Mutations of a nanobody against endosialidase

The target was an endosialidase from Eubacteriales: MKLEKLISAAKGLLNFGDCESVEKQKQEGFELDGNIYNIKSHKEITRLEKNSYLLYESVPGTVVTDFCVGASEVTFTVNGVEPVQVTLGLEPDAEYRLLINSTQVGKVNANHSGKISFSLSFDAGAQKIKMEKK

The starting nanobody, numbered sequentially along its chain, was: EVQLVESGGGLVQPGGSLRLSCAASGFTSPLLFAAWFRQAPGKEREFVAESIWRSDTDYGASVVGRFTMSRDDSKNTVYLQMNSLRAEDTAVYYCAATKMTVLTGTYDYWGQGTLVTVSS

Folding the sequences together gives this model.
């Protein structure tokens, strides 16, 4: 699966990804609200950087819609083919709770580099994610 | 028993290079996060670099462009190539790691550290 554009914005929300291409697809310098986004995506990975820092990554690749970074939470819808490991760039050492399809899965602290990682599968289709700072 | 063991530290002149290694033993799967941190005397521990399994490496602002991290998942070993060393790079360097799991954010394992001294 892939989006019509590798990265786009609608109503201030980001949409990105191509998890079907064999060759890595890249776009650099996508501007939104004073921030610069770089995307690389194909069947093996989807990685979005904001101002040169990791914001979202999955291994293998995914497509992501309605990606929103709020003051205290990150929300998005994600879809793919194979089970994936998702990593988010968040506030270092802060505690978050993860909700998948509105169900709380657990709470965890972001590591010293600001990252939290979790597993997903797509047997039930696209997954709605909320990573909420406590 | 799970262990991380750093090696390769030593005394080097400014502008020089060192290569650190971190050997991970007792793991049954590749590391999800592998990272380097450093701590200078009297300072807080500082993030240096992090590699996510099958992904790119992130670097701290103070070392980007000078340090290169790599990993060999077949040996569960990570490396830090430090070039263009400066006096402010003097610190004990720690390897840290997280094993593959469903939900995580913390580093579960830490090495004992290897000292790097950059001095004339």
């Amino acid at each position: 699966m892939k989006l019509e554009k590798l990265i786009s914005a609608a109503k201030g929300l980001l949409n990105f990804g191509d998890c079907e291409s064999v060759e890595k697809q890249k776009q650099e310098g996508f501007e939104l609200d004073g921030n610069i986004y770089n995307i690389k995506s194909h069947k093996e990975i989807t990685r979005l950087e904001k101002n040169s820092y990791l914001l979202y990554e999955s291994v293998p690749g995914t497509v992501v819609t309605d990606f929103c970074v709020g003051a205290s939470e990150v929300t998005f819808t994600v879809n793919g083919v194979e089970p994936v490991q998702v990593t988010l760039g968040l506030e270092p050492d802060a505690e978050y709770r993860l909700l998948i399809n509105s169900t709380q899965v657990g709470k965890v602290n972001a590591n010293h580099s600001g990252k939290i990682s979790f597993s997903l599968s797509f047997d039930a289709g696209a997954q709605k994610i909320k990573m909420e700072k406590k | 028993e799970v262990q991380l063991v750093e090696s390769g530290g030593g005394l080097v002149q400014p502008g020089g290079s060192l290569r650190l290694s971190c050997a991970a033993s007792g793991f049954t799967s590749p590391l999800l996060f592998a990272a380097w941190f450093r701590q200078a005397p009297g300072k807080e521990r500082e993030f240096v670099a992090e590699s996510i399994w099958r992904s790119d490496t992130d670097y701290g602002a103070s070392v980007v462009g000078r340090f290169t991290m790599s990993r060999d998942d077949s040996k569960n070993t990570v490396y830090l190539q430090m070039n263009s060393l400066r006096a402010e790079d003097t610190a004990v360097y720690y390897c840290a790691a997280t094993k593959m799991t469903v939900l995580t954010g913390t580093y579960d394992y830490w090495g004992q550290g290897t000292l790097v001294t950059v001095s004339s």

All structures and changes in binding described here came from computation, not experiment.

The first variant combined D58E/L103F/G105Y, and its predicted binding was weaker than that of the starting design, which remained the template. In CDR2, D58 had formed salt bridges with target R47 and K115; in CDR3, L103 had rested against target G106 and V108, and G105 had shared a backbone hydrogen bond with target N111. The larger side chains may have crowded these sites, but the variant could not be placed reliably, and no single mutation could be blamed.

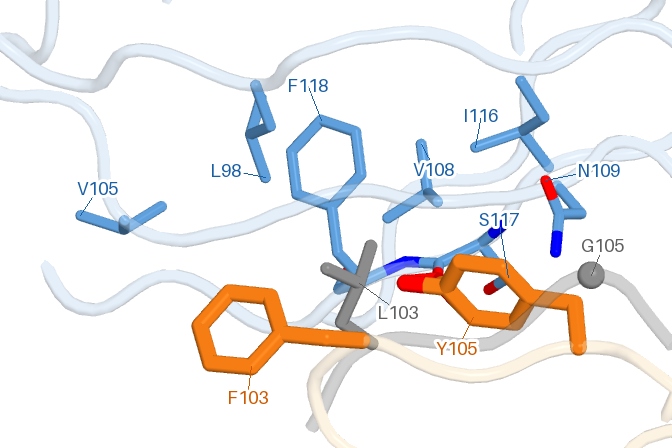
L103F and G105Y near target L98, V108, N109 and F118, with old side chains in gray, new ones in orange and target residues in blue. In every panel, a dashed line is a polar contact in that particular model; the text goes by what most predictions agree on, which may be fewer bonds.

D56N, in CDR2, left predicted binding essentially unchanged, and the template was kept. The aspartate had formed a salt bridge with target K40 while lying near the like-charged target E49, whereas the neutral asparagine lay against target R47. Removing an attraction and a repulsion together may have balanced out.

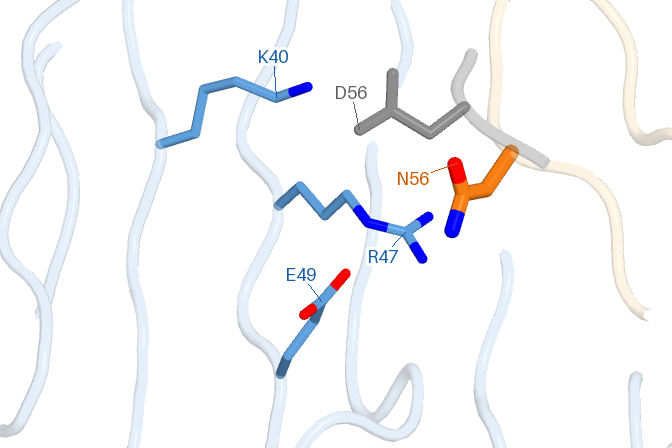
D56N with target K40, R47 and E49.

The CDR3 mutation T104Y had a negative predicted effect. T104 had paired its backbone with that of target S117, as neighbouring strands do in a sheet. Threonine favors this extended conformation, and a bulky ring may have disturbed it, although the modelled complex was too uncertain to show how.

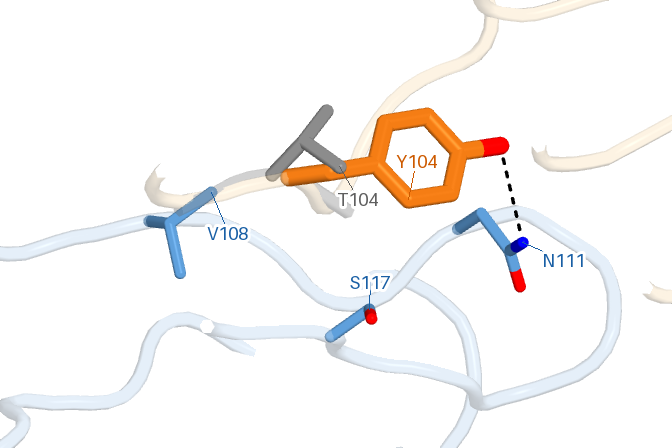
T104Y beside target V108, N111 and S117.

With L32P, in CDR1, predicted binding was reduced. The leucine had leaned on target Q85, and no dependable arrangement emerged for the proline. Its short, rigid ring could have both removed that contact and reshaped the loop.

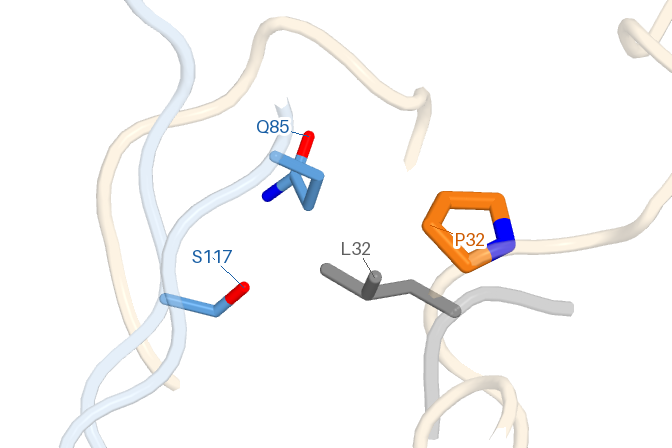
L32P near target Q85 and S117.

T101N, in CDR3, improved predicted binding and became the template. Both residues hydrogen-bonded to target Q85 through their own backbone, so the local contact did not explain the gain. Further along the loop, L103 picked up a contact with target L98, and the hydrogen bond from G105 to target N111 no longer joined the two backbones, suggesting that CDR3 had settled differently.

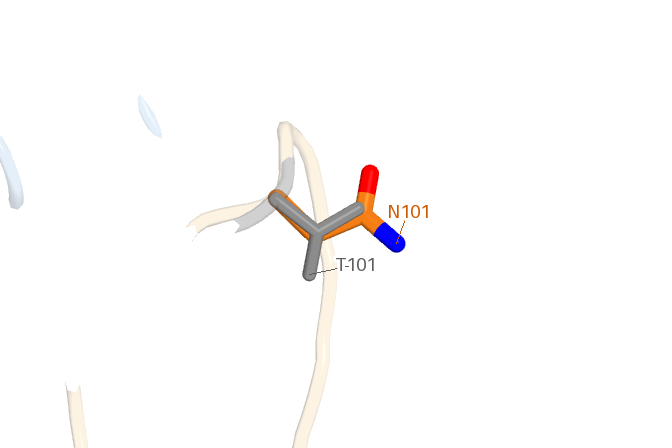
T101N, with no target residue close enough to be drawn.

Predicted binding was weaker for N101T/L103I/T106S than for this new template. The restored threonine only grazed target Q85 and S119, losing the hydrogen bond. I103 kept target L98 and V108 but exchanged target G106 for F118, while S106, like T106, hardly reached target N109 and N111. Undoing T101N plausibly contributed, but the three CDR3 mutations were not separated.

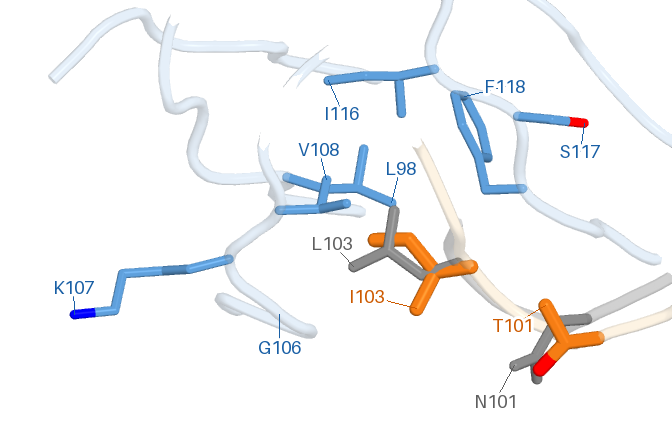
L103I and N101T with target L98, G106, V108 and F118.

F33Y/R54L/D56E greatly reduced predicted binding. F33 of CDR1 had nestled against target T87, K115 and S117; in CDR2, R54 had contacted target V59 and D56 had paired with target K40. The variant had no trustworthy placement. A hydroxyl added to a snugly fitted ring could have been costly, but so could either CDR2 mutation.

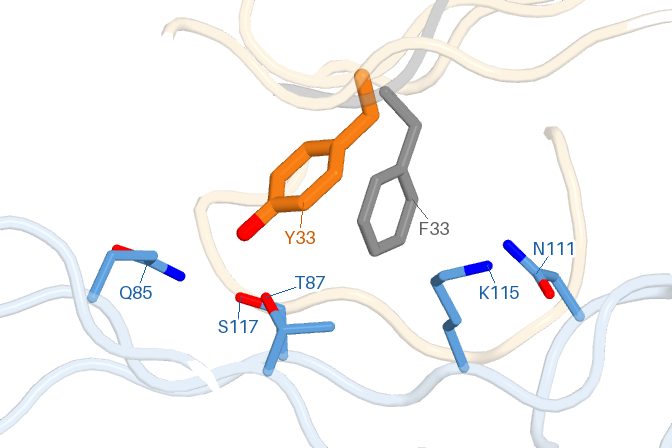
F33Y laid onto the template's pose, near target T87, K115 and S117.

For R54S alone, the predicted effect was negative. The arginine had lain against target V59 without forming a salt bridge to the target, so its long side chain may have served mainly as a packing surface. Serine would offer little such surface, though its contacts could not be established.

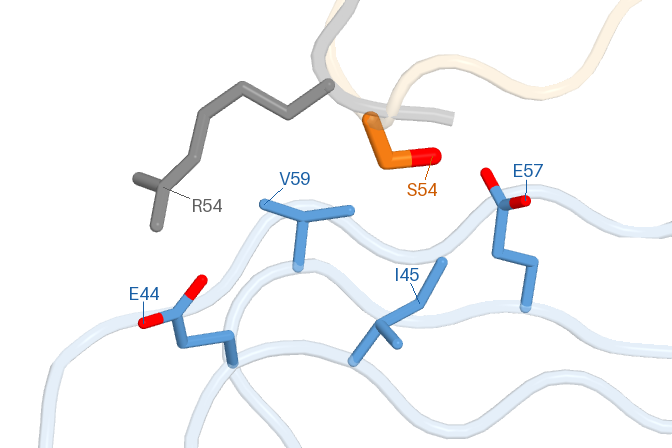
R54S superimposed on the template's pose, with target E44, I45, E57 and V59.

L103Q made predicted binding much weaker. The leucine had occupied a nonpolar patch formed by target L98, G106 and V108, and no convincing complex was obtained with glutamine. A polar amide would probably shed water there without finding hydrogen-bond partners. The earlier isoleucine, which was nonpolar, had at least stayed on this patch.

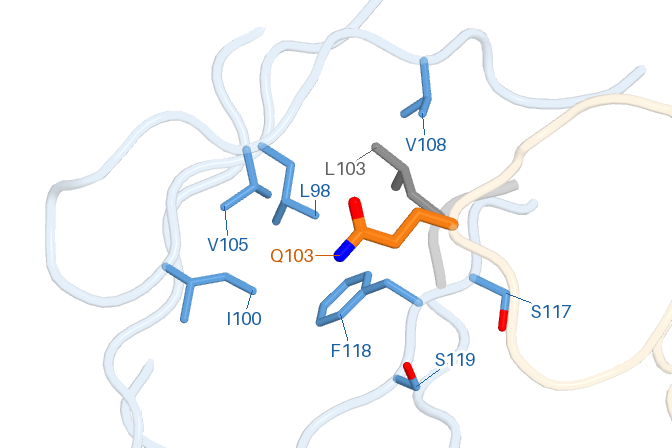
L103Q among target L98, I100, V105, V108 and F118.

The variant L32I/F33L/D56A had a strongly negative predicted effect. It altered the leucine beside target Q85, removed the aromatic ring from target T87, K115 and S117, and eliminated the charge facing target K40. Its own contacts were uncertain. Because D56N had removed that charge harmlessly, the CDR1 mutations were the likelier cause, although neither was tested alone.

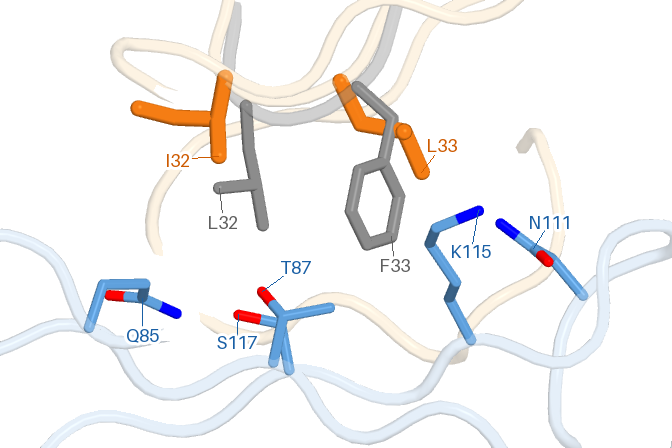
F33L and L32I laid onto the template's pose, near target Q85, T87, K115 and S117.

With K99R/M100L/V102Y, in CDR3, predicted binding was stronger, and all three mutations joined T101N in the template. Neither lysine nor arginine at position 99 engaged the target consistently. L100 settled against target Q85, whereas the methionine had made no lasting contact, and Y102 preserved the valine's backbone pairing with target S119. L103 lost its contact with target L98. The added packing at position 100 may have helped, but the gain could be assigned only to the set.

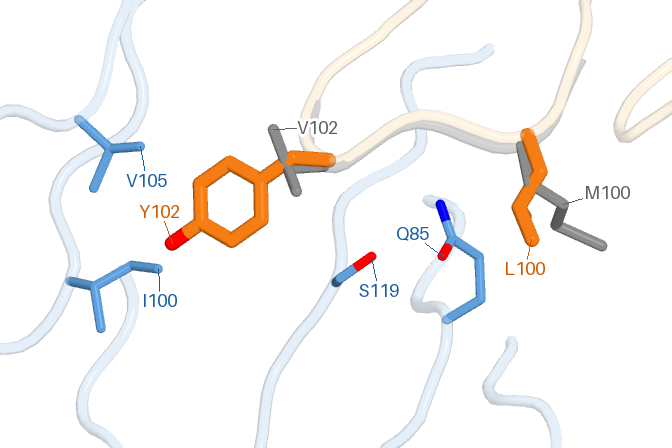
V102Y and M100L with target Q85, I100, V105 and S119.

S55G, in CDR2, greatly improved predicted binding and was carried into the template. The serine had hydrogen-bonded to target E57, while the glycine merely brushed target I45, E57 and V59. Its neighbours gained instead: I52 met target T87, and D56 lay against target R47 and bonded to target E57 through its own backbone. Glycine allows backbone angles that strain other residues, and it may have let the turn seat itself more closely, outweighing the lost bond.

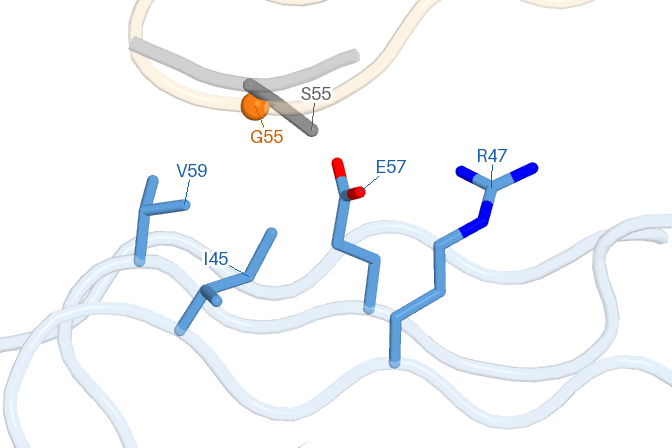
S55G near target I45, R47, E57 and V59.

Against this template, I52A/D58S/Y107H gave much weaker predicted binding. In CDR2, I52 had contacted target T87 and K115, and D58 had bridged target R47 and K115 despite the nearby negative charge of target E49. In CDR3, Y107 had hydrogen-bonded to target N111 and rested on target N111 and H112. The variant could not be positioned with confidence; its smaller side chains probably gave up packing and charge pairing together, in unknown shares.

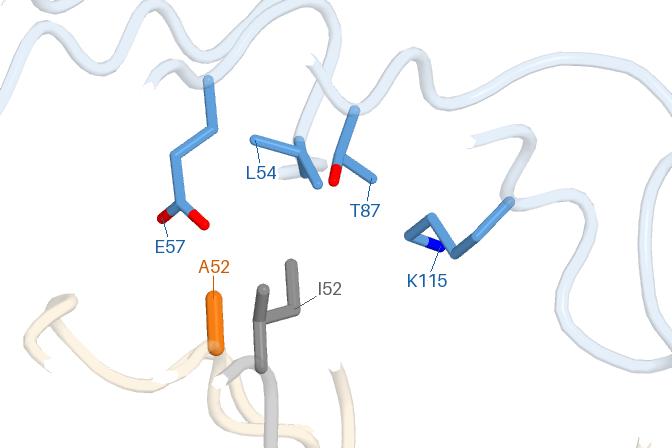
I52A with target L54, E57, T87 and K115.

The predicted effect of G105D was strongly negative. This CDR3 glycine had lightly skirted target V108, N109, N111, K115 and I116, and no reliable placement was found for the aspartate. Light contact evidently need not mean spare room: the backbone may have run too close to the target to admit a side chain, consistent with the earlier variant containing G105Y.

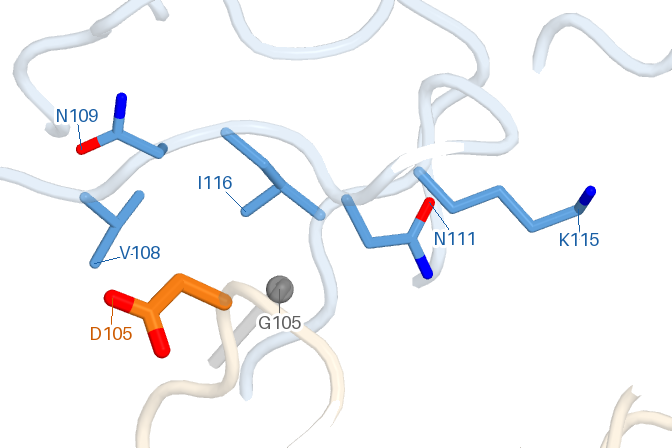
G105D beside target V108, N109, N111, K115 and I116.

N101P sharply reduced predicted binding. The asparagine's backbone had hydrogen-bonded to target Q85, while the proline variant's position remained unresolved. Proline lacks an amide hydrogen and restricts the backbone, and either property could have upset this bond or the strand pairing that followed it in CDR3.

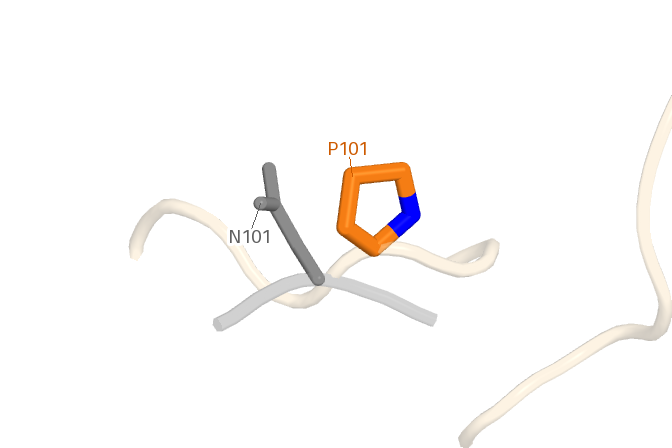
N101P laid onto the template's pose, with no target residue near enough to be drawn.

The best design carried S55G/K99R/M100L/T101N/V102Y, with a confidently modelled interface and much stronger predicted binding than the starting nanobody: EVQLVESGGGLVQPGGSLRLSCAASGFTSPLLFAAWFRQAPGKEREFVAESIWRGDTDYGASVVGRFTMSRDDSKNTVYLQMNSLRAEDTAVYYCAATRLNYLTGTYDYWGQGTLVTVSS

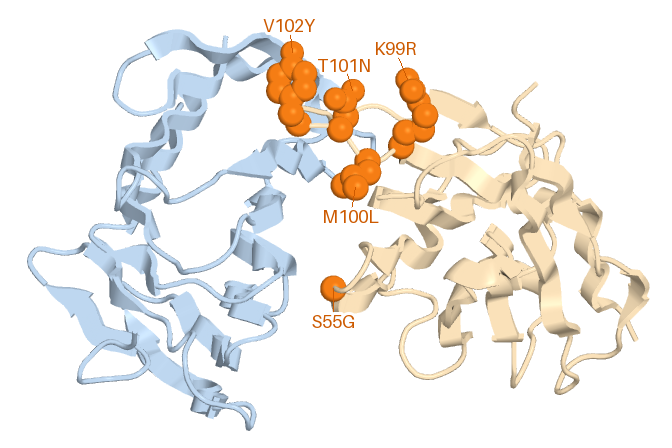
The final complex, with the target in pale blue, the nanobody in pale orange and side chains differing from the start as orange spheres.

Overall, the predictions favored a CDR3 that ran alongside the target's strands, with the backbones of Y102, T104 and T106 pairing with target S119, S117 and N109, respectively. Within this loop they preferred asparagine at 101, leucine at 103 for the nonpolar patch around target L98 and V108, threonine at 104 and glycine at 105. L100 and Y102 added packing against target Q85 and V105, although their benefit was predicted only together with R99.

Elsewhere, the favored binder placed acidic side chains opposite the target's basic ones: E50 and D58 at target K115, D56 and D58 at target R47, and D56 at target K40, though the charge of D56 had been dispensable in the starting design. Aromatic F33 and aliphatic I52 covered target T87 and K115, L32 met target S117, the long R54 reached target V59, and glycine suited the turn at 55. Y107 and the framework residues F37, R45, F47 and W110 gathered around target N111, H112 and S113, though the framework was never varied. The predictions disfavored proline at 32 or 101, serine at 54, a polar amide at 103, a bulky ring at 104, the side chains tried at 105, and combinations that altered F33 or trimmed I52, D58 and Y107.